Client: The target is a DUF6922 domain-containing protein: MTPACYHALSVSLPATLHPLFWDCQPEDLDPEAHAPFILERVLEYGTLAGARWALGTYGPDRVAVFLRTRGTRTLSRKTLAFWTLLLGLEDEACFEKSSLDHSRRFWNY

The starting antibody Fv, numbered sequentially along each chain, is: VH: QVQLVESGAEVKKPGSSVKVSCKASGGTISYYRISWVRQAPGRGLEWMGRFFIFLGFSNYAQNFPGRVTITADKSTSTVYMELRSLTSDDTAVYYCARDKRRNALKVWGQGTMVTVSS VL: AIRMTQSPSTLSASVGDRVTITCRASQTISSYLAWYQQKPGKAPKLLIYDTSNLESGVPSRFSGSGSGTEFTLTISSLQPDDFATYYCQQSTGTSYITFGQGTRLEIK

This is the structural model for those sequences.
């Protein structure tokens, strides 16, 4: 049995975001355990209010890590360009067109 | 080329607040990130916070708990920094700066001297 | 919060000297480290970003290096215009910025 730990991230997923999770029970989502999945949905399909929730919950640093990793594979190019510009990441090599094309080669164009 | 022009020098009493403006010229600022940095006379640079203009989101340095508010007016391309509950330790030049290139501060305002008389 | 400590606090040097200023972080930080030059009465001027990238218009005698907790600014051949105060700045991630306390470079 794992000892009880105090986590900085103790919020639940707001009900206003539940429609973004059409393929699961949103009540079962844990913002800490399911962070990459929640970020993918909120940043791609969410409103600006949802994006502010994500930034407040995870902080800009965790969102940036997501963008550099899973985000390069799973977000649309328009969404990725938008978020990298807003967070000051647009000059990073992993977001260049050639790097993005290489990152996605196994999953189509 | 975007320039940042700050409001004029201010003299304040302890316990009051100051609100410094930073007006951007030469382009659309909606996607800018603006930092505020202060420098006490003869001292080093101290980052106060950052405002993500489009998102309306702010990060504040931990050493100003509850005392700093950064806001913007997109229609006038102006960012504001308000520092509350002033003491003489807050006497400093206050700079605005645009974050760019891996959060480096490339474009700086000319600085606003705020003097707090104890 | 991450503390950045510069050494030396004051450095006396002559024109033509090679000088090195060190910035140490209280914990491992990313490559998002910048160097600034500041002259009296002026706003800081960006010299180097992302540890080693020279900002446009900055002379090539300036260079930066480092990783982890230790970063350096080097001026390969000091010029009269280079006497100023120098600051490092970290921004691990995108959230928070910390400056070093500064190094004053004086003419000997």
């Amino acid at each position: 049995m794992t000892p009880a730990c105090y986590h900085a991230l103790s919020v639940s997923l707001p009900a206003t975001l539940h429609p973004l999770f059409w393929d699961c029970q949103p009540e079962d989502l844990d913002p800490e355990a399911h962070a990459p999945f929640i970020l993918e949905r909120v940043l791609e399909y969410g409103t600006l209010a949802g994006a502010r929730w994500a930034l407040g919950t995870y902080g800009p640093d965790r969102v940036a890590v997501f963008l550099r990793t899973r985000g390069t594979r799973t977000l649309s190019r328009k969404t990725l360009a938008f978020w990298t510009l807003l967070l000051g990441l647009e000059d990073e090599a992993c977001f260049e067109k050639s790097s993005l094309d290489h990152s996605r080669r196994f999953w189509n164009y | 080329q975007v320039q940042l022009v700050e409001s004029g020098a201010e003299v304040k009493k302890p316990g009051s607040s100051v609100k410094v403006s930073c007006k951007a010229s030469g382009g659309t600022i909606s996607y800018y990130r603006i930092s505020w940095v202060r420098q006490a006379p003869g001292r080093g640079l101290e980052w106060m916070g950052r405002f993500f203009i489009f998102l309306g989101f702010s990060n504040y340095a931990q050493n100003f708990p509850g005392r700093v508010t950064i806001t913007a007016d997109k229609s006038t391309s102006t960012v504001y920094m308000e520092l509350r509950s002033l003491t003489s330790d807050d006497t400093a030049v206050y700079y605005c700066a645009r974050d760019k290139r891996r959060n480096a501060l490339k474009v700086w305002g000319q600085g606003t001297m705020v003097t707090v008389s104890s | 919060a991450i503390r950045m400590t510069q050494s030396p606090s004051t450095l006396s040097a002559s024109v033509g000297d090679r000088v090195t200023i060190t910035c140490r972080a209280s914990q491992t930080i990313s490559s998002y480290l910048a160097w600034y030059q500041q002259k009296p009465g002026k706003a800081p001027k960006l010299l180097i970003y992302d540890t080693s990238n020279l900002e446009s218009g900055v002379p090539s005698r300036f260079s930066g290096s480092g990783s982890g907790t230790e970063f350096t600014l080097t001026i390969s051949s000091l010029q009269p215009d280079d006497f100023a105060t120098y600051y490092c700045q970290q921004s691990t991630g995108t959230s928070y910025i910390t400056f070093g306390q500064g190094t004053r470079l004086e003419i000997k």

Consultant: All structures and binding effects here are predictions, not experimental measurements.

Client: What happens with heavy-chain Tyr31Trp and Arg33Phe plus light-chain Thr94Tyr?

Consultant: This variant badly underperforms the start in silico. Originally, heavy-chain Arg33 hydrogen-bonds to the backbone of target Leu85 and Leu86, which Tyr31 grazes, while light-chain Thr94 bonds to target Pro60 and Asp61. The variant cannot be placed reliably, and no single substitution can be blamed.

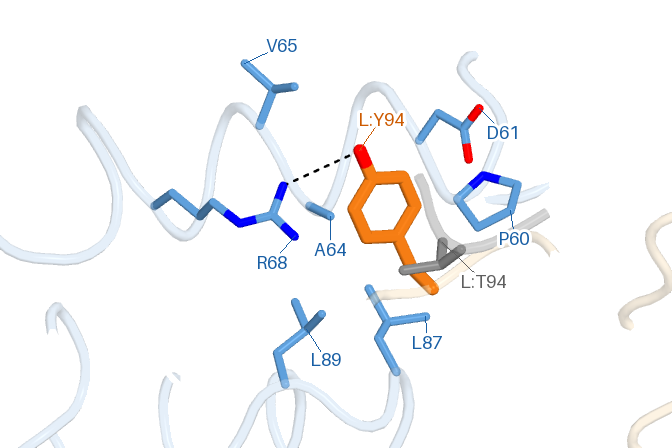
Light-chain Thr94Tyr (old side chain gray, new orange) near target Pro60, Asp61 and Leu87 (blue). Only one of the repeated predictions is pictured each time, with dashes for its possible hydrogen bonds; some don't hold up in repeat predictions, and the text doesn't count them.

Client: And heavy-chain Phe52Tyr, Leu55Gly and Arg101Lys?

Consultant: They perform about like the start. Heavy-chain Lys101 gains a salt bridge to target Asp91, and ring 52 shifts from target Leu87 to Pro60. Glycine gives up leucine's packing against target Leu55, Trp83 and Leu86, so gains and losses may cancel.

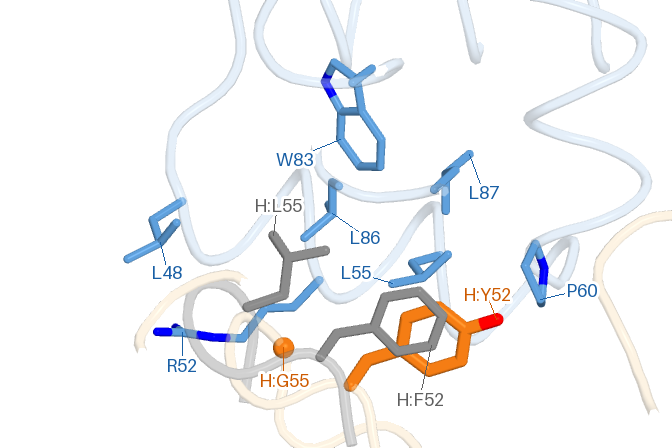
Heavy-chain Leu55Gly and Phe52Tyr with target Leu55, Pro60, Trp83 and Leu87.

Client: What about light-chain Thr94Leu?

Consultant: It outperforms the start in silico and becomes the parent sequence. Leucine loses threonine's side-chain hydrogen bonds but keeps the backbone bond to target Asp61 and settles against Pro60 and Leu87. Covering those nonpolar residues is probably worth more than the hydroxyl's bonds.

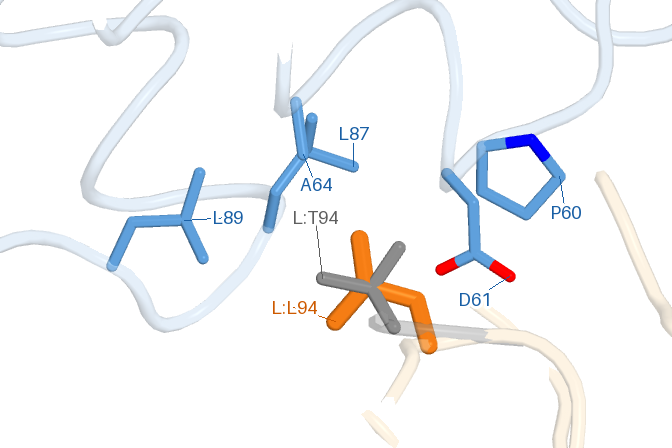
Light-chain Thr94Leu beside target Pro60, Asp61 and Leu87.

Client: How does heavy-chain Arg33Phe fare alone?

Consultant: It underperforms the parent sequence severely in silico, with no dependable binding pose. Arginine donates hydrogen bonds to the backbone of target Leu85 and Leu86, near a helix end where carbonyls are typically exposed. Phenylalanine cannot, which likely explains the loss.

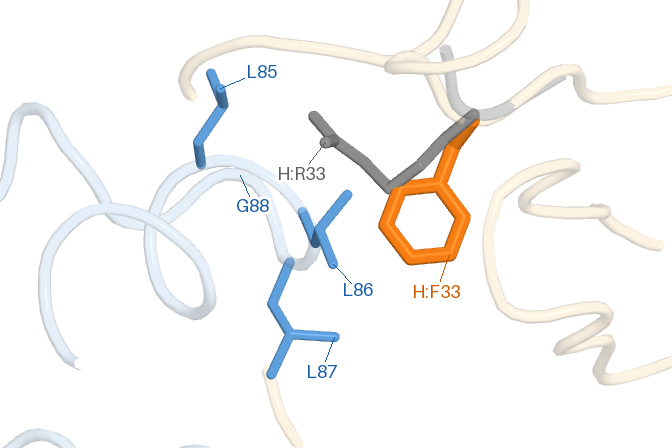
Heavy-chain Arg33Phe, overlaid on the parent's pose, with target Leu85, Leu86 and Leu87.

Client: And light-chain Tyr32His?

Consultant: The prediction hardly moves, so tyrosine stays. It hydrogen-bonds to and rests against target Glu92, whereas histidine only brushes that residue. This contact seems to contribute little.

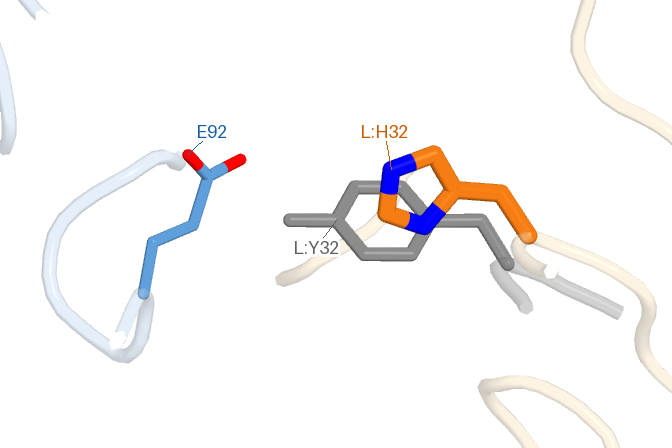
Light-chain Tyr32His beside target Glu92.

Client: What do heavy-chain Phe52Tyr and Arg101Lys do together?

Consultant: In silico the pair outperforms the parent sequence, and both are kept. Like phenylalanine, tyrosine lies against target Leu87. Lysine retains the salt bridge to target Asp91 that arginine makes in this parent, while its packing moves to Glu90. Heavy-chain Arg102 also gains a backbone-to-backbone bond with target Gly88. A better fit along this acidic loop may be responsible, but neither substitution is isolated.

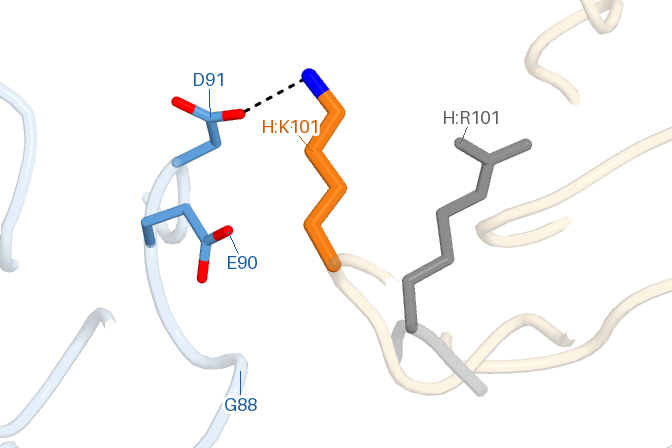
Heavy-chain Arg101Lys with target Gly88, Glu90 and Asp91.

Client: What about light-chain Leu94Phe?

Consultant: It comes out level, and leucine stays. The ring keeps leucine's contacts with target Pro60, Leu87 and Leu89 and adds packing against Asp61 and Ala64. However, light-chain Ser95 loses its hydrogen bond to target Asp61, possibly offsetting the gain.

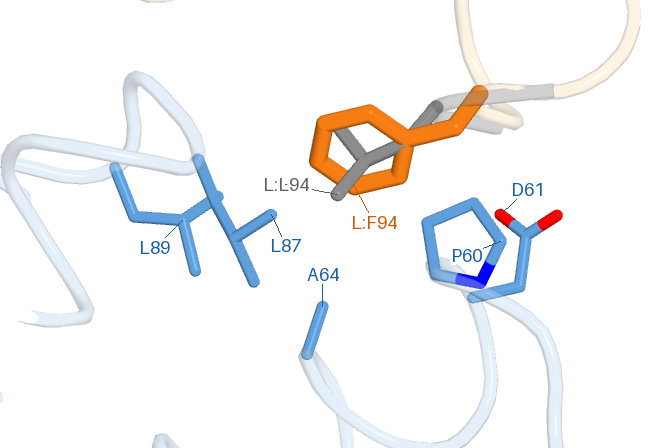
Light-chain Leu94Phe among target Pro60, Ala64, Leu87 and Leu89.

Client: And heavy-chain Leu55Ile with Asn103His?

Consultant: The variant roughly matches the parent sequence and is not adopted. Histidine bonds to the backbone of target Leu87, which asparagine only grazes. Isoleucine keeps leucine's other contacts but loses target Trp83, and heavy-chain Phe54 loses target Leu86, suggesting an even trade.

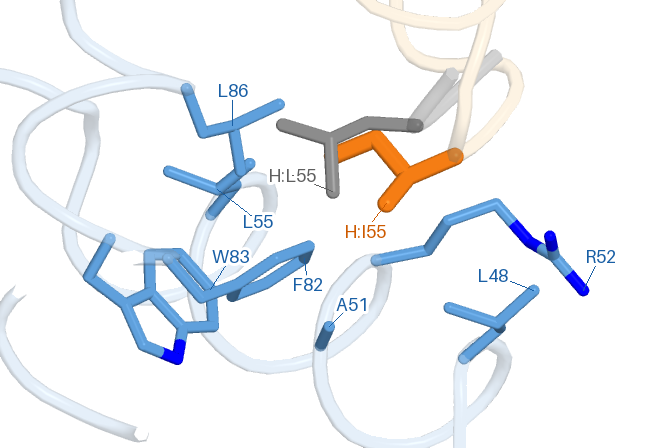
Heavy-chain Leu55Ile with target Arg52, Leu55, Trp83 and Leu86.

Client: How about heavy-chain Tyr32Ser with light-chain Gly93Ser and Ser95Asn?

Consultant: This combination outperforms the parent sequence in silico, and all three carry forward. Light-chain Ser93 hydrogen-bonds to target Asp61, which glycine scarcely reaches. Light-chain Asn95 keeps serine's bond to that aspartate, adding packing and a bond to its backbone. Surrounding the carboxylate with donors plausibly helps. Heavy-chain residue 32 has no stable target contact either way, though an indirect contribution remains possible.

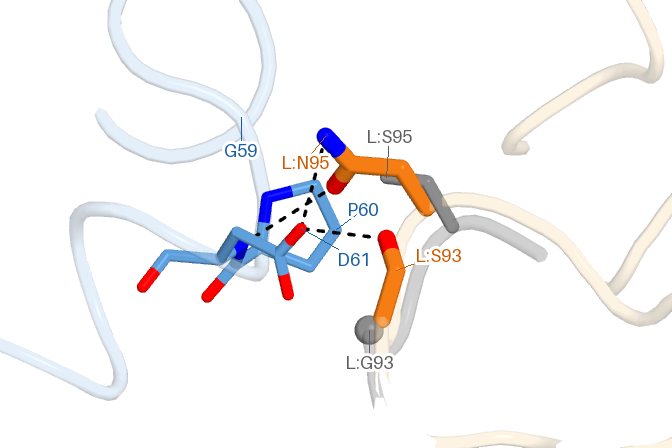
Light-chain Ser95Asn and Gly93Ser with target Gly59, Pro60 and Asp61.

Client: What comes of heavy-chain Phe54Val, Gly56Asp and Ser58Gly?

Consultant: Little changes in silico, so the parent sequence stands. Phenylalanine covers target Leu48, Phe82 and Leu86, while valine reaches only Phe82. Heavy-chain Tyr52 and Leu55 pick up the two leucines, perhaps compensating. Heavy-chain residue 56 still just skims target Arg52, and 58 makes no lasting contact.

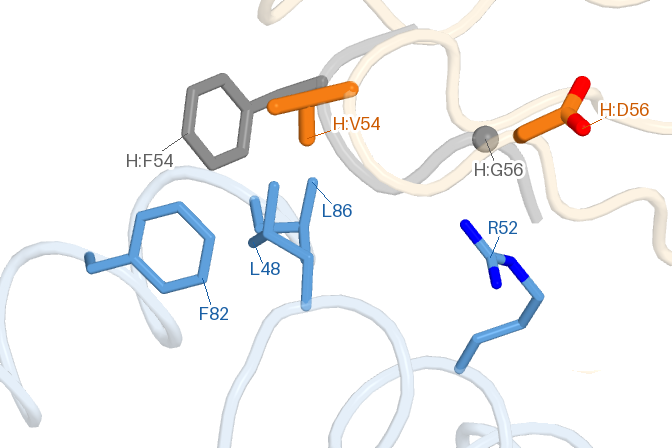
Heavy-chain Phe54Val and Gly56Asp with target Leu48, Arg52, Phe82 and Leu86.

Client: And heavy-chain Ser58Gly with light-chain Ser30Asn?

Consultant: It is essentially a tie, and neither is kept. Neither position engages the target steadily before or after, and a new contact between heavy-chain Asn59 and target Pro60 brings no evident benefit.

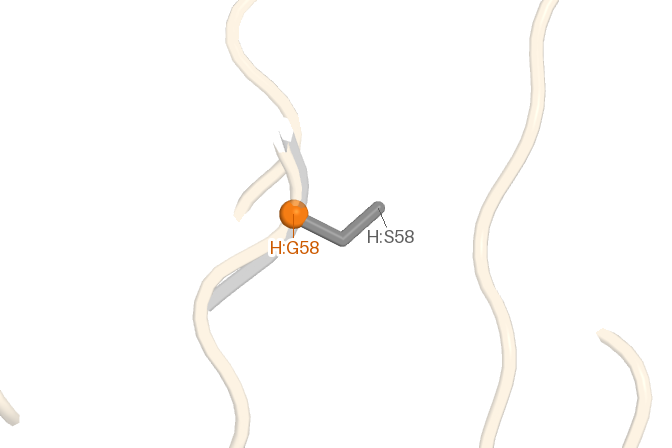
Heavy-chain Ser58Gly, with no target residue close enough to draw.

Client: What about heavy-chain Leu55Pro and Phe57Met with light-chain Asn95Leu?

Consultant: They perform on a par with the parent sequence, which stays. Proline keeps the backbone bond to target Arg52 but trades packing against Trp83 and Leu86 for Ala51, Arg52 and Leu55. Methionine keeps target Leu55 and exchanges Gly56 for Arg52. Light-chain Leu95 gives up the bonds to target Asp61 and leans on Pro60. New contacts may balance the lost ones.

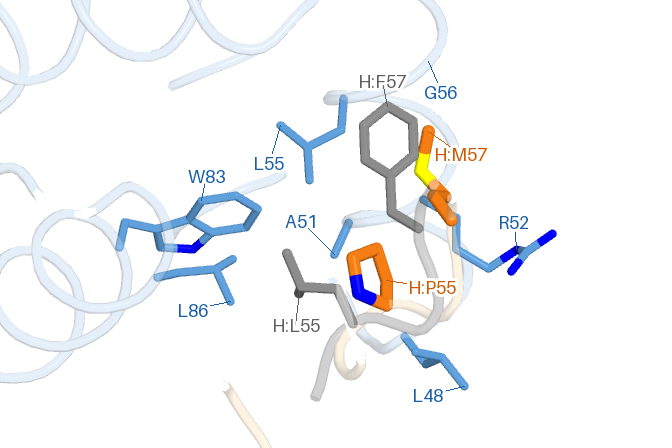
Heavy-chain Leu55Pro and Phe57Met with target Ala51, Arg52, Leu55 and Gly56.

Client: And heavy-chain Leu55Pro and Gly56Trp with light-chain Leu94Pro?

Consultant: In silico this variant underperforms by a wide margin. Heavy-chain Pro55 sits as in the previous variant, and Trp56 gains a backbone bond to target Arg52. Light-chain Pro94 loses target Leu87 and Leu89 and, lacking an amide hydrogen, the backbone bond to Asp61. That is a plausible cause, although the bulky tryptophan cannot be excluded.

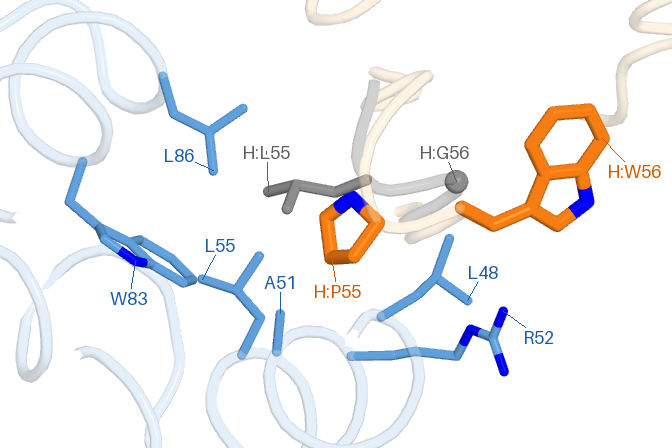
Heavy-chain Leu55Pro and Gly56Trp with target Ala51, Arg52 and Leu55.

Client: How do heavy-chain Leu55Lys and Arg102Tyr fare with light-chain Ser93Met?

Consultant: They greatly underperform the parent sequence in silico, and no trustworthy pose emerges. In the parent, heavy-chain Leu55 touches nonpolar target Trp83 and Leu86, heavy-chain Arg102 bonds to target Gly88 and Asp91, and light-chain Ser93 bonds to target Asp61. Burying a charge or disturbing those bonds could each hurt.

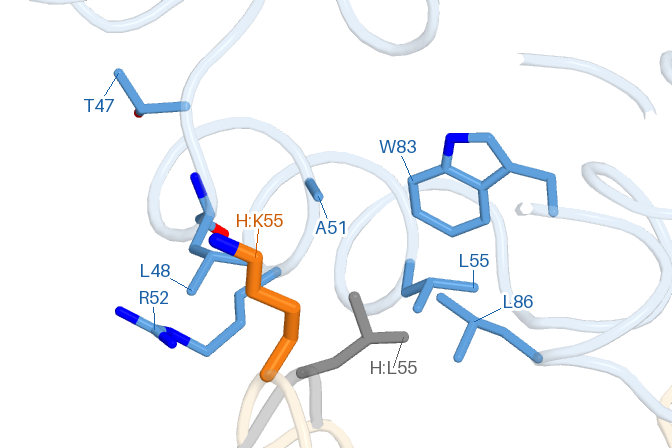
Heavy-chain Leu55Lys, overlaid on the parent's pose, with target Leu55, Trp83 and Leu86.

Client: And heavy-chain Arg33Asn with light-chain Leu94Arg and Asn95Gly?

Consultant: The variant underperforms heavily in silico, and its contacts cannot be assigned. Asparagine may be too short for arginine's bonds to target Leu85 and Leu86. The new arginine puts charge where leucine meets target Pro60, Leu87 and Leu89, and glycine has no side chain for Asp61. Their effects cannot be separated.

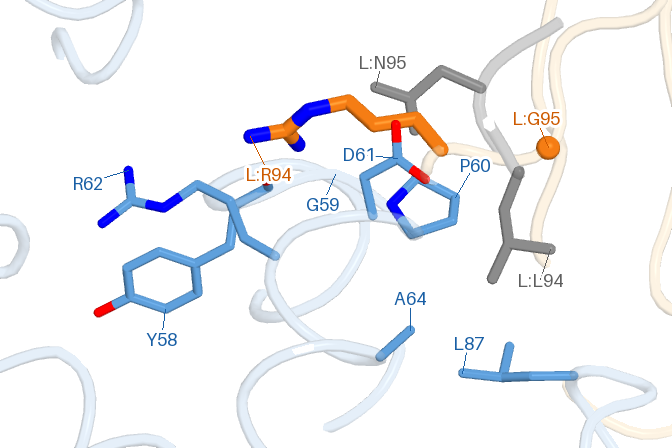
Light-chain Leu94Arg and Asn95Gly, overlaid on the parent's pose, with target Pro60, Asp61 and Leu87.

Client: Which design is best overall?

Consultant: The one carrying heavy-chain Tyr32Ser, Phe52Tyr and Arg101Lys with light-chain Gly93Ser, Thr94Leu and Ser95Asn. It far outperforms the start in silico, with a confidently predicted interface: VH: QVQLVESGAEVKKPGSSVKVSCKASGGTISYSRISWVRQAPGRGLEWMGRFYIFLGFSNYAQNFPGRVTITADKSTSTVYMELRSLTSDDTAVYYCARDKKRNALKVWGQGTMVTVSS VL: AIRMTQSPSTLSASVGDRVTITCRASQTISSYLAWYQQKPGKAPKLLIYDTSNLESGVPSRFSGSGSGTEFTLTISSLQPDDFATYYCQQSTSLNYITFGQGTRLEIK

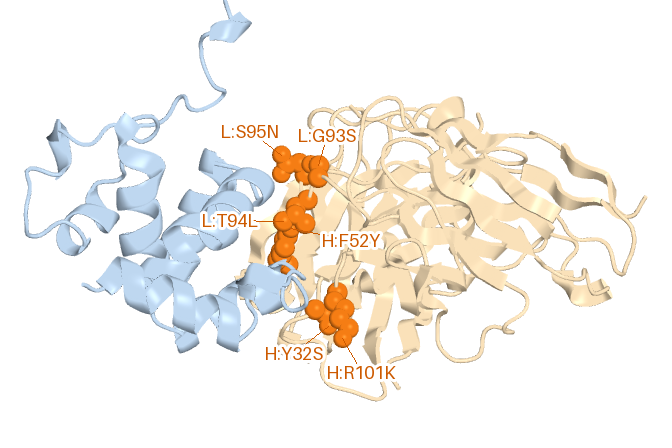
The final complex, with the target pale blue, the binder pale orange and changed side chains as orange spheres.

Client: What does this target want from a binder?

Consultant: The predictions favor arginine at heavy-chain 33, bonding to the backbone of target Leu85 and Leu86. They also favor leucine or phenylalanine at light-chain 94, covering target Pro60, Leu87 and Leu89 with a backbone amide free for Asp61. Single substitutions support both points.

Grouped substitutions suggest hydrogen-bond donors at light-chain 93 and 95 around target Asp61, though 95 can accept leucine. They also suggest heavy-chain Tyr52 against target Leu87, with heavy-chain Lys101 and Arg102 along the acidic loop. Heavy-chain 54, 55 and 57 supply nonpolar packing and tolerate several shapes.

The clearest thing to avoid is replacing heavy-chain Arg33. Proline or charge at light-chain 94 and charge at heavy-chain 55 also look risky for predicted binding, though each appears only alongside other substitutions.